An arginine stands out on the target, a peptidoglycan binding-like domain-containing protein from Jiangella, placing a positive charge beside a largely hydrophobic helical surface.

Target sequence: MPEAVVVEVVPYPGPDVFGAGKVNDYVLLIGSALVLRGKKYRDLYKEGPSRSWSSTDQAAVKAFQEDQGWKGADADGIPGKQTWERLGLG

Starting nanobody: QVQLQESGGGLVQAGGSLRLSCTTSGFISSLTIISWFRQAPGEEREFVGAILVIVGITDYADSVKGRFTISRDNAKNTFYLQMNSLKTEDTAVYYCARRPASGPEDEPDVWGQGTQVTVSS

Structure prediction before any mutation:
């Protein structure tokens, strides 16, 4: 029987789970995805991603958004649905 | 407590292929990263590649990109490293490792015992 790779989708949870003071598994998930998207983002997470949102998460998300060609309000370091989908999560 | 065990290593000629397995005992959280590392004699342990378990996102070291592929078998709690177009420089002990779903560092907290891969010319 052929071996299958099952790729799950995690629907975008909305913006309320991100940002200063937020602690949850979605913050950990986006940081974990960023670490795997390239050395540029991995290097920002010197102590690894966590469940607690920090300026590191915002800087890494912003860098990713800029690398997608987005600017200004579209690259503010807060993940929207498009950021989530481009990371491969949703 | 999670334990990891590598298998599938051996002797292979350059240009050949080999598939390593990393069998997990215990629970693997969907928010964890499973990684492969390797270490040649006299060298430091080197990152080979990783998979984010829940969504299957992968990343690879430049030295193996295009030749090595990580996959998993959900039914058997097994992760694979498919190694193609092997070179003598791929000779090393290969380790699978886990970074926990939650933790303060981007370093594995569980390591397998390793499996030897030897690529002969």
């Amino acid at each position: 029987m052929p071996e299958a790779v099952v790729v799950e989708v995690v629907p975008y949870p909305g913006p309320d789970v991100f940002g200063a003071g937020k602690v949850n598994d979605y913050v950990l998930l986006i940081g974990s995805a960023l670490v795997l998207r390239g050395k540029k983002y991995r290097d920002l997470y010197k102590e690894g991603p966590s469940r607690s949102w920090s300026s590191t998460d915002q800087a890494a998300v912003k860098a990713f958004q800029e690398d997608q060609g987005w600017k200004g309000a579209d690259a503010d370091g807060i993940p929207g649905k498009q950021t989530w989908e481009r990371l491969g999560l949703g | 407590q999670v334990q990891l065990q590598e298998s599938g290593g051996g002797l292979v000629q350059a240009g050949g292929s080999l598939r390593l397995s990393c069998t997990t005992s215990g629970f693997i959280s969907s928010l964890t990263i499973i990684s492969w590392f390797r270490q040649a004699p006299g060298e430091e342990r080197e990152f080979v590649g990783a998979i984010l378990v829940i969504v299957g996102i992968t990343d690879y070291a430049d030295s193996v990109k295009g030749r090595f592929t990580i996959s998993r078998d959900n039914a058997k709690n097994t992760f694979y490293l498919q190694m193609n177009s092997l070179k003598t420089e791929d000779t090393a002990v290969y380790y699978c490792a886990r970074r926990p779903a939650s933790g303060p560092e981007d370093e594995p907290d569980v390591w397998g015992q390793g499996t030897q891969v030897t690529v002969s010319s």

Nothing here has been assayed: all structures and effects on binding are model predictions. Numbering is sequential along each chain, without antibody conventions.

Initially, binder Asp59 pairs with that arginine, Arg42, while hydrophobic residues of CDR1 and CDR2 lie against the helical surface and CDR3 reaches the target's Glu47 loop.

The first step combines I57E, A101V and G103S. In CDR2, Ile57 rests on target Leu36 and Gly88, while the two CDR3 residues only graze the target. Put simply, the edits are predicted to make this binder stick far less tightly. No reliable pose emerges, plausibly because a charge enters a hydrophobic patch, though the CDR3 edits may contribute.

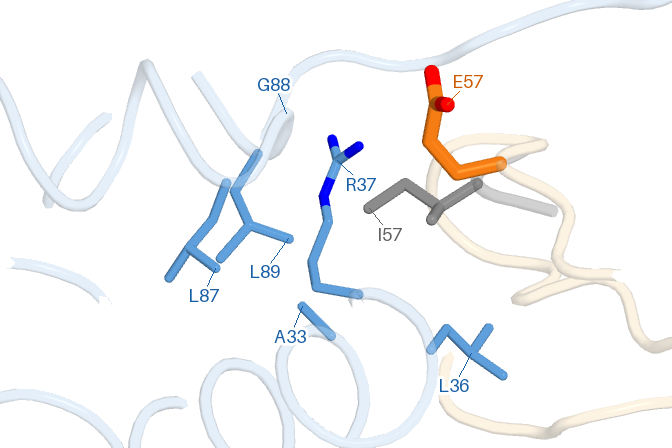
I57E overlaid on the earlier pose near target Leu36 and Gly88, with the old side chain gray, the new orange and the target blue. Dashes in these pictures mark polar contacts in a single prediction; the discussion ignores those that don't recur across predictions.

Next come D106T and P108Y in CDR3. Asp106 brushes target Tyr45 and Gly48, and Pro108 has no lasting partner. The model returns improved binding, making this the current lead. Neither new residue holds a contact, but the pose shifts: binder Ser102 meets target Leu28, and binder Gly103 forms a backbone hydrogen bond with target Pro49. The benefit may come from loop shape.

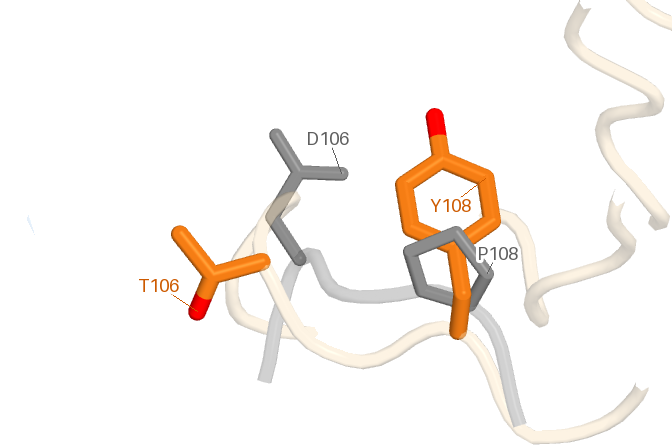
D106T and P108Y, with the old binder overlaid on the new pose.

S30R and S102V replace a CDR1 serine skimming target Val5 and Val6 and the CDR3 serine against target Leu28. As a result, predicted affinity falls. Arg30 pairs with target Glu8, but the pose moves, Val102 disengages and the bond to target Pro49 disappears. The new salt bridge apparently cannot offset the rearrangement.

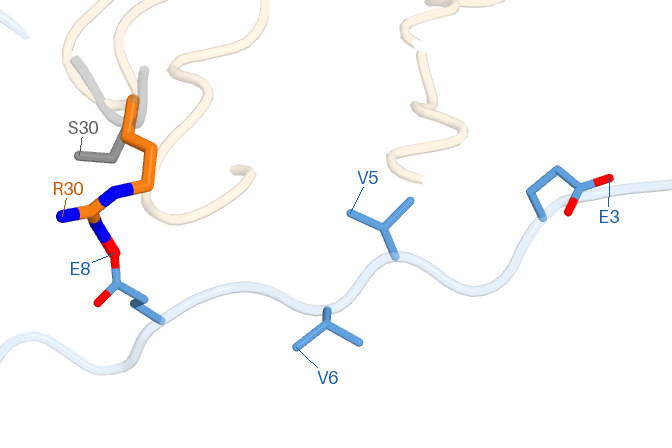
S30R beside target Val5, Val6 and Glu8.

I33W and I54L alter CDR1 Ile33, just reaching target Leu36, and CDR2 Ile54, against target Val7 and Val10. This binder is expected to stick far less tightly. It cannot be placed with confidence, so contacts offer no explanation, although tryptophan may be too bulky here.

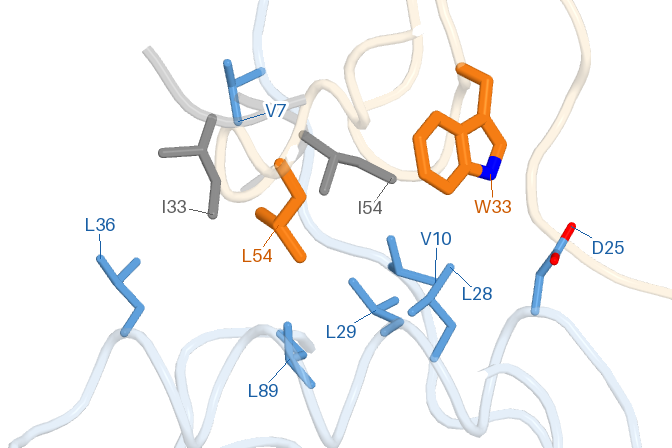
I54L and I33W with target Val7, Val10, Leu29 and Leu36.

I33V shortens the same CDR1 residue, while D59E lengthens the CDR2 aspartate touching target Leu36 and Arg42. Modelled binding is impaired. Glu59 keeps both contacts and Val33 loses only a marginal one, leaving the decline largely unexplained.

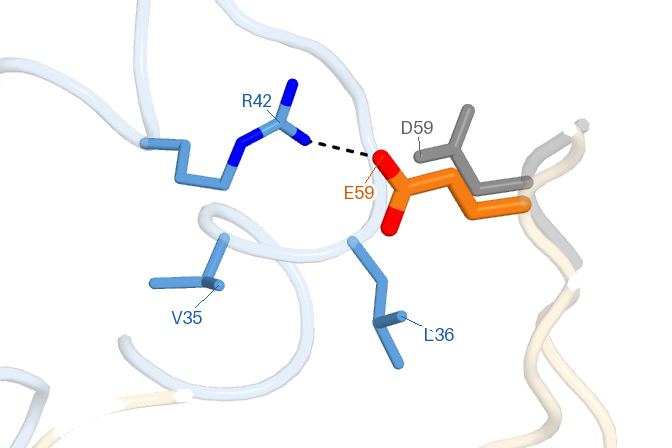
D59E beside target Val35, Leu36 and Arg42.

The next step joins I28W, I33V and I54W. The two CDR1 isoleucines lightly touch target Val6 and Leu36, respectively, and Ile54 covers target Val7 and Val10. Predicted affinity is reduced. Trp28 reaches target Ala4 and Trp54 adds target Asp25 and Leu29, but binder Ile57 leaves target Gly88. The large rings may gain contact at their neighbours' expense.

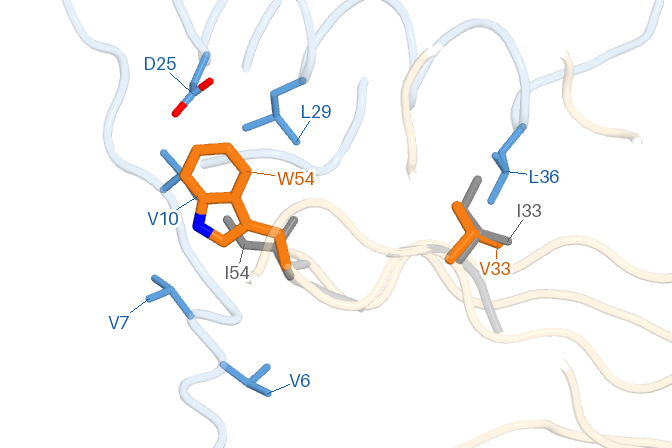
I54W and I33V with target Val7, Val10, Asp25 and Leu36.

L31E, D59G and E105Q change CDR1 Leu31, against target Asp25, and two acids that both pair with target Arg42 in the current lead. In short, the binder is predicted to hold less tightly. Glu31 puts a like charge beside target Asp25, and both salt bridges vanish. Repulsion and lost contact with the arginine are both plausible causes.

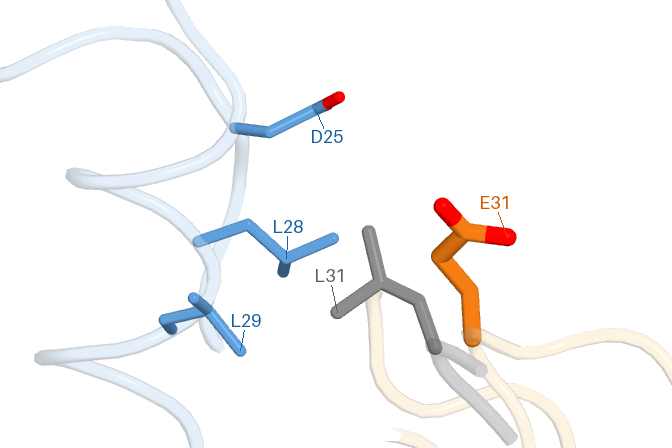
L31E beside target Asp25, Leu28 and Leu29.

I28T and I54L revisit Ile28, at the edge of target Val6, and Ile54, on target Val7 and Val10. The model reports improved binding, and both edits enter the current lead. Thr28 makes no persistent contact, while Leu54 touches target Val10 and, along with binder Val55, target Leu29. Leucine's shape may suit this hydrophobic patch, which would also point to Trp33 in the earlier pairing.

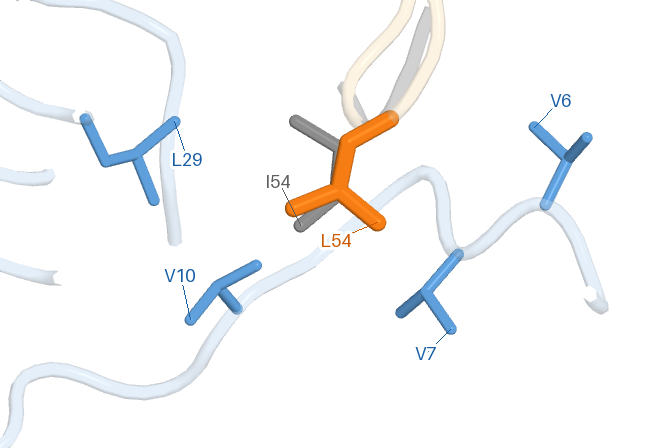
I54L among target Val7, Val10 and Leu29.

A101V and G103S now appear without I57E. Ala101 skims target Leu28, Ser32 and Pro49, and Gly103 bonds to that proline's backbone. As a result of these edits, much predicted affinity is lost. Val101 presses on target Leu28 and Ser32, but Ser103 disengages, and binder Leu31 and Val55 lose helix contacts. Added bulk in CDR3 may lever the other loops away.

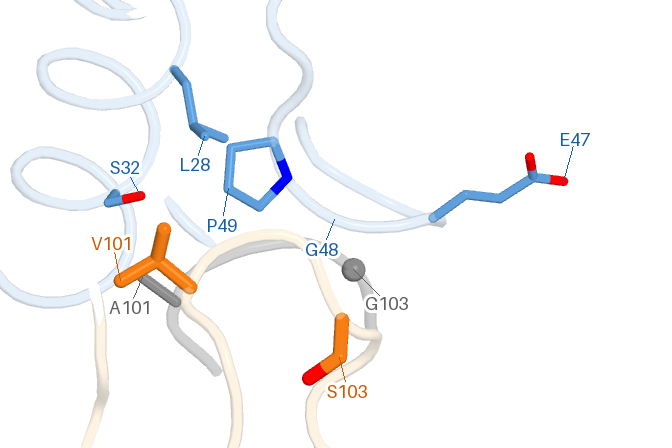
A101V and G103S near target Leu28, Ser32 and Pro49.

F27L, G103A and E105V follow. CDR1 Phe27 lies on target Glu3, Gly103 bonds to target Pro49, and Glu105 pairs with target Arg42. Put simply, this binder is predicted to stick more tightly, and it becomes the current lead. Binder Leu27 and Ser30 hydrogen-bond to the backbone of target Ala4 and Val5, respectively, while Val105 sits against target Val35 and Arg42. These gains seem to outweigh the lost salt bridge and Pro49 bond, though no single edit can be credited.

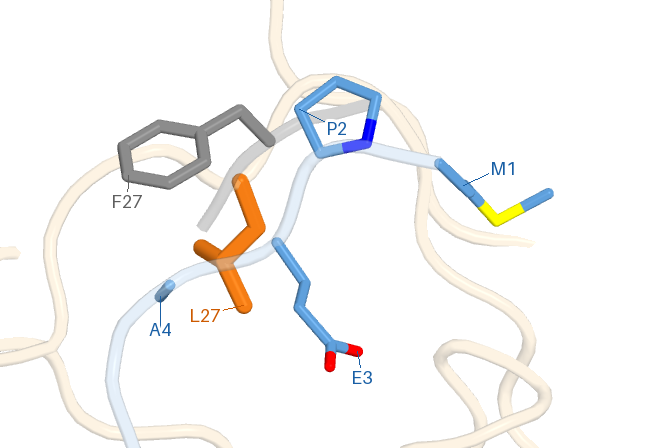
F27L beside target Pro2, Glu3 and Ala4.

S29M and L54E replace CDR1 Ser29, grazing target Ala4, and Leu54, which now bonds to the backbone of target Val7 and nestles among Val7, Val10 and Leu29. Computed binding is severely impaired. Met29 finds no stable partner, Glu54 only brushes target Glu8, and both CDR1 hydrogen bonds go. A carboxylate probably suits this nonpolar patch poorly.

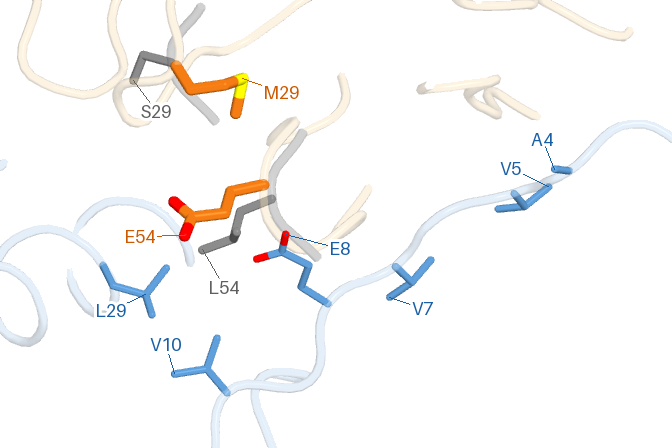
L54E and S29M with target Ala4, Val7, Glu8 and Val10.

L54F and P104Y put rings in place of that leucine and of CDR3 Pro104, which leans on target Glu47. Predicted affinity drops sharply. Tyr104 retains target Glu47 and Phe54 retains target Val10 and Leu29, but the bonds to target Ala4, Val5 and Val7 disappear. The larger residue at 54 may hold the binder off this N-terminal stretch.

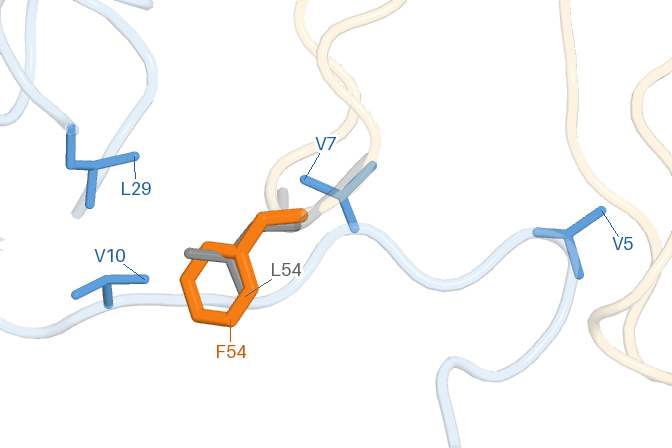
L54F among target Val5, Val7, Val10 and Leu29.

L52Y and V105D change CDR2 Leu52, on target Ser32, and Val105, on target Val35 and Arg42. The binder is expected to hold far less tightly. No dependable pose results. Tyrosine may crowd the helix, and aspartate, despite the nearby arginine, may forfeit valine's nonpolar contact.

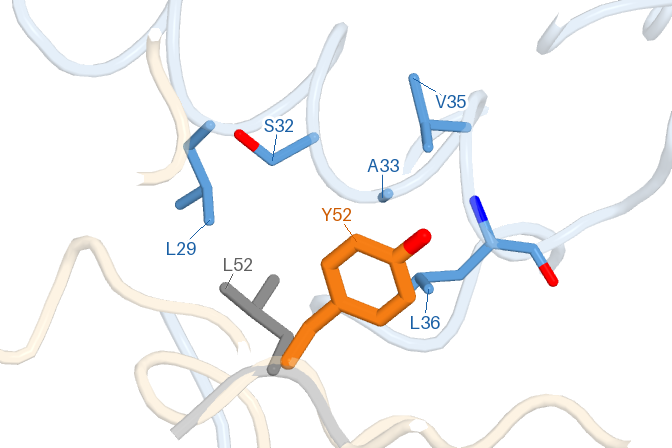
L52Y overlaid on the earlier pose near target Ser32, Ala33 and Leu36.

V53I and I57T both fall in CDR2, where Val53 skims target Ala4 and Val6, and Ile57 sits among target Ala33, Leu36, Gly88 and Leu89. The model gives greatly impaired binding. The pose is again uncertain. As with I57E, polarity at 57 is a likely cause, though neither step isolates it.

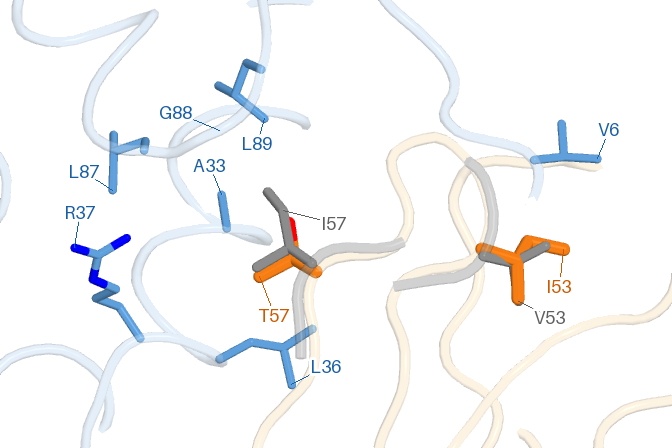
I57T and V53I with target Val6, Ala33, Leu36 and Leu89.

I57M and D59Y alter that isoleucine and the aspartate paired with target Arg42. As a result, predicted affinity falls steeply. Met57 keeps target Ala33 and Leu36 but releases Gly88 and Leu89, and Tyr59 trades the salt bridge for a hydrogen bond. The bonds to the target's N-terminal stretch also vanish, suggesting that the disturbance spreads across the interface.

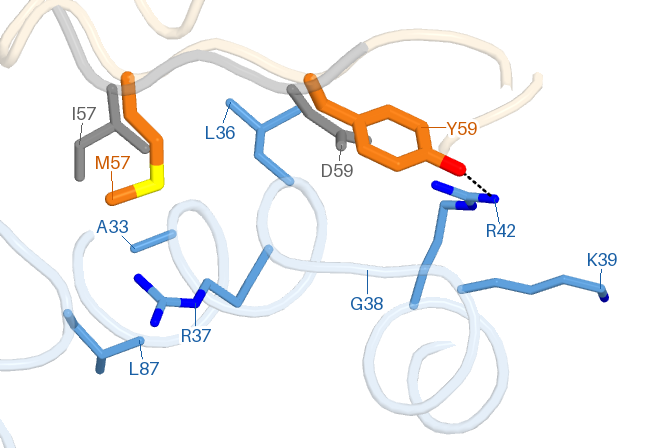
I57M and D59Y near target Ala33, Leu36 and Arg42.

S30Y and V55Y replace Ser30, bonded to the backbone of target Val5, and CDR2 Val55, loosely touching target Val7 through Val10, Gly88 and Leu89. This binder is predicted to stick far less tightly. Tyr30 meets target Val7 and Tyr55 meets target Val9, Leu29 and Leu89, yet the bonds to target Ala4, Val5 and Val7 are lost. Bulk again seems to prevent close backbone pairing.

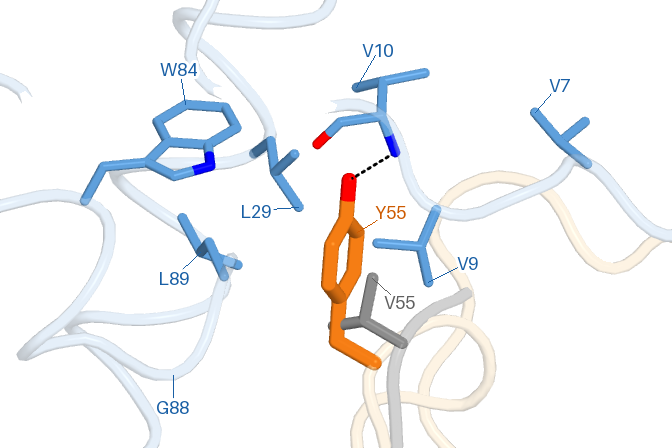
V55Y among target Val9, Leu29 and Leu89.

The best design overall carries F27L, I28T, I54L, G103A, E105V, D106T and P108Y. It is predicted to bind far better than the starting nanobody, with a confidently modelled interface.

Final sequence: QVQLQESGGGLVQAGGSLRLSCTTSGLTSSLTIISWFRQAPGEEREFVGAILVLVGITDYADSVKGRFTISRDNAKNTFYLQMNSLKTEDTAVYYCARRPASAPVTEYDVWGQGTQVTVSS

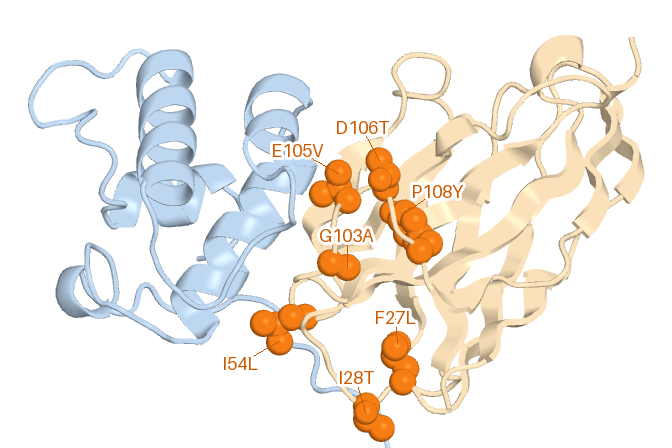
The final complex, with the target pale blue, the binder pale orange and side chains that differ from the start as orange spheres.

Against this target, the predictions favor a binder that hydrogen-bonds to the N-terminal backbone and covers the adjoining hydrophobic surface with medium-sized aliphatic side chains. Binder Leu27, Ser30 and Leu54 supply the bonds, while Leu31, Leu52, Leu54 and Ile57 supply the packing. Target Arg42 is best met by a short acid at binder position 59, with valine at 105 alongside. Because the edits come in groups, individual preferences remain inferences, but the predictions disfavor acids at binder positions 31 and 54, polar residues at 57, extra bulk at 101, and aromatic rings at 30, 33, 52, 54, 55 and 59. Added side-chain contact appears to be a poor trade when it costs the N-terminal backbone pairing.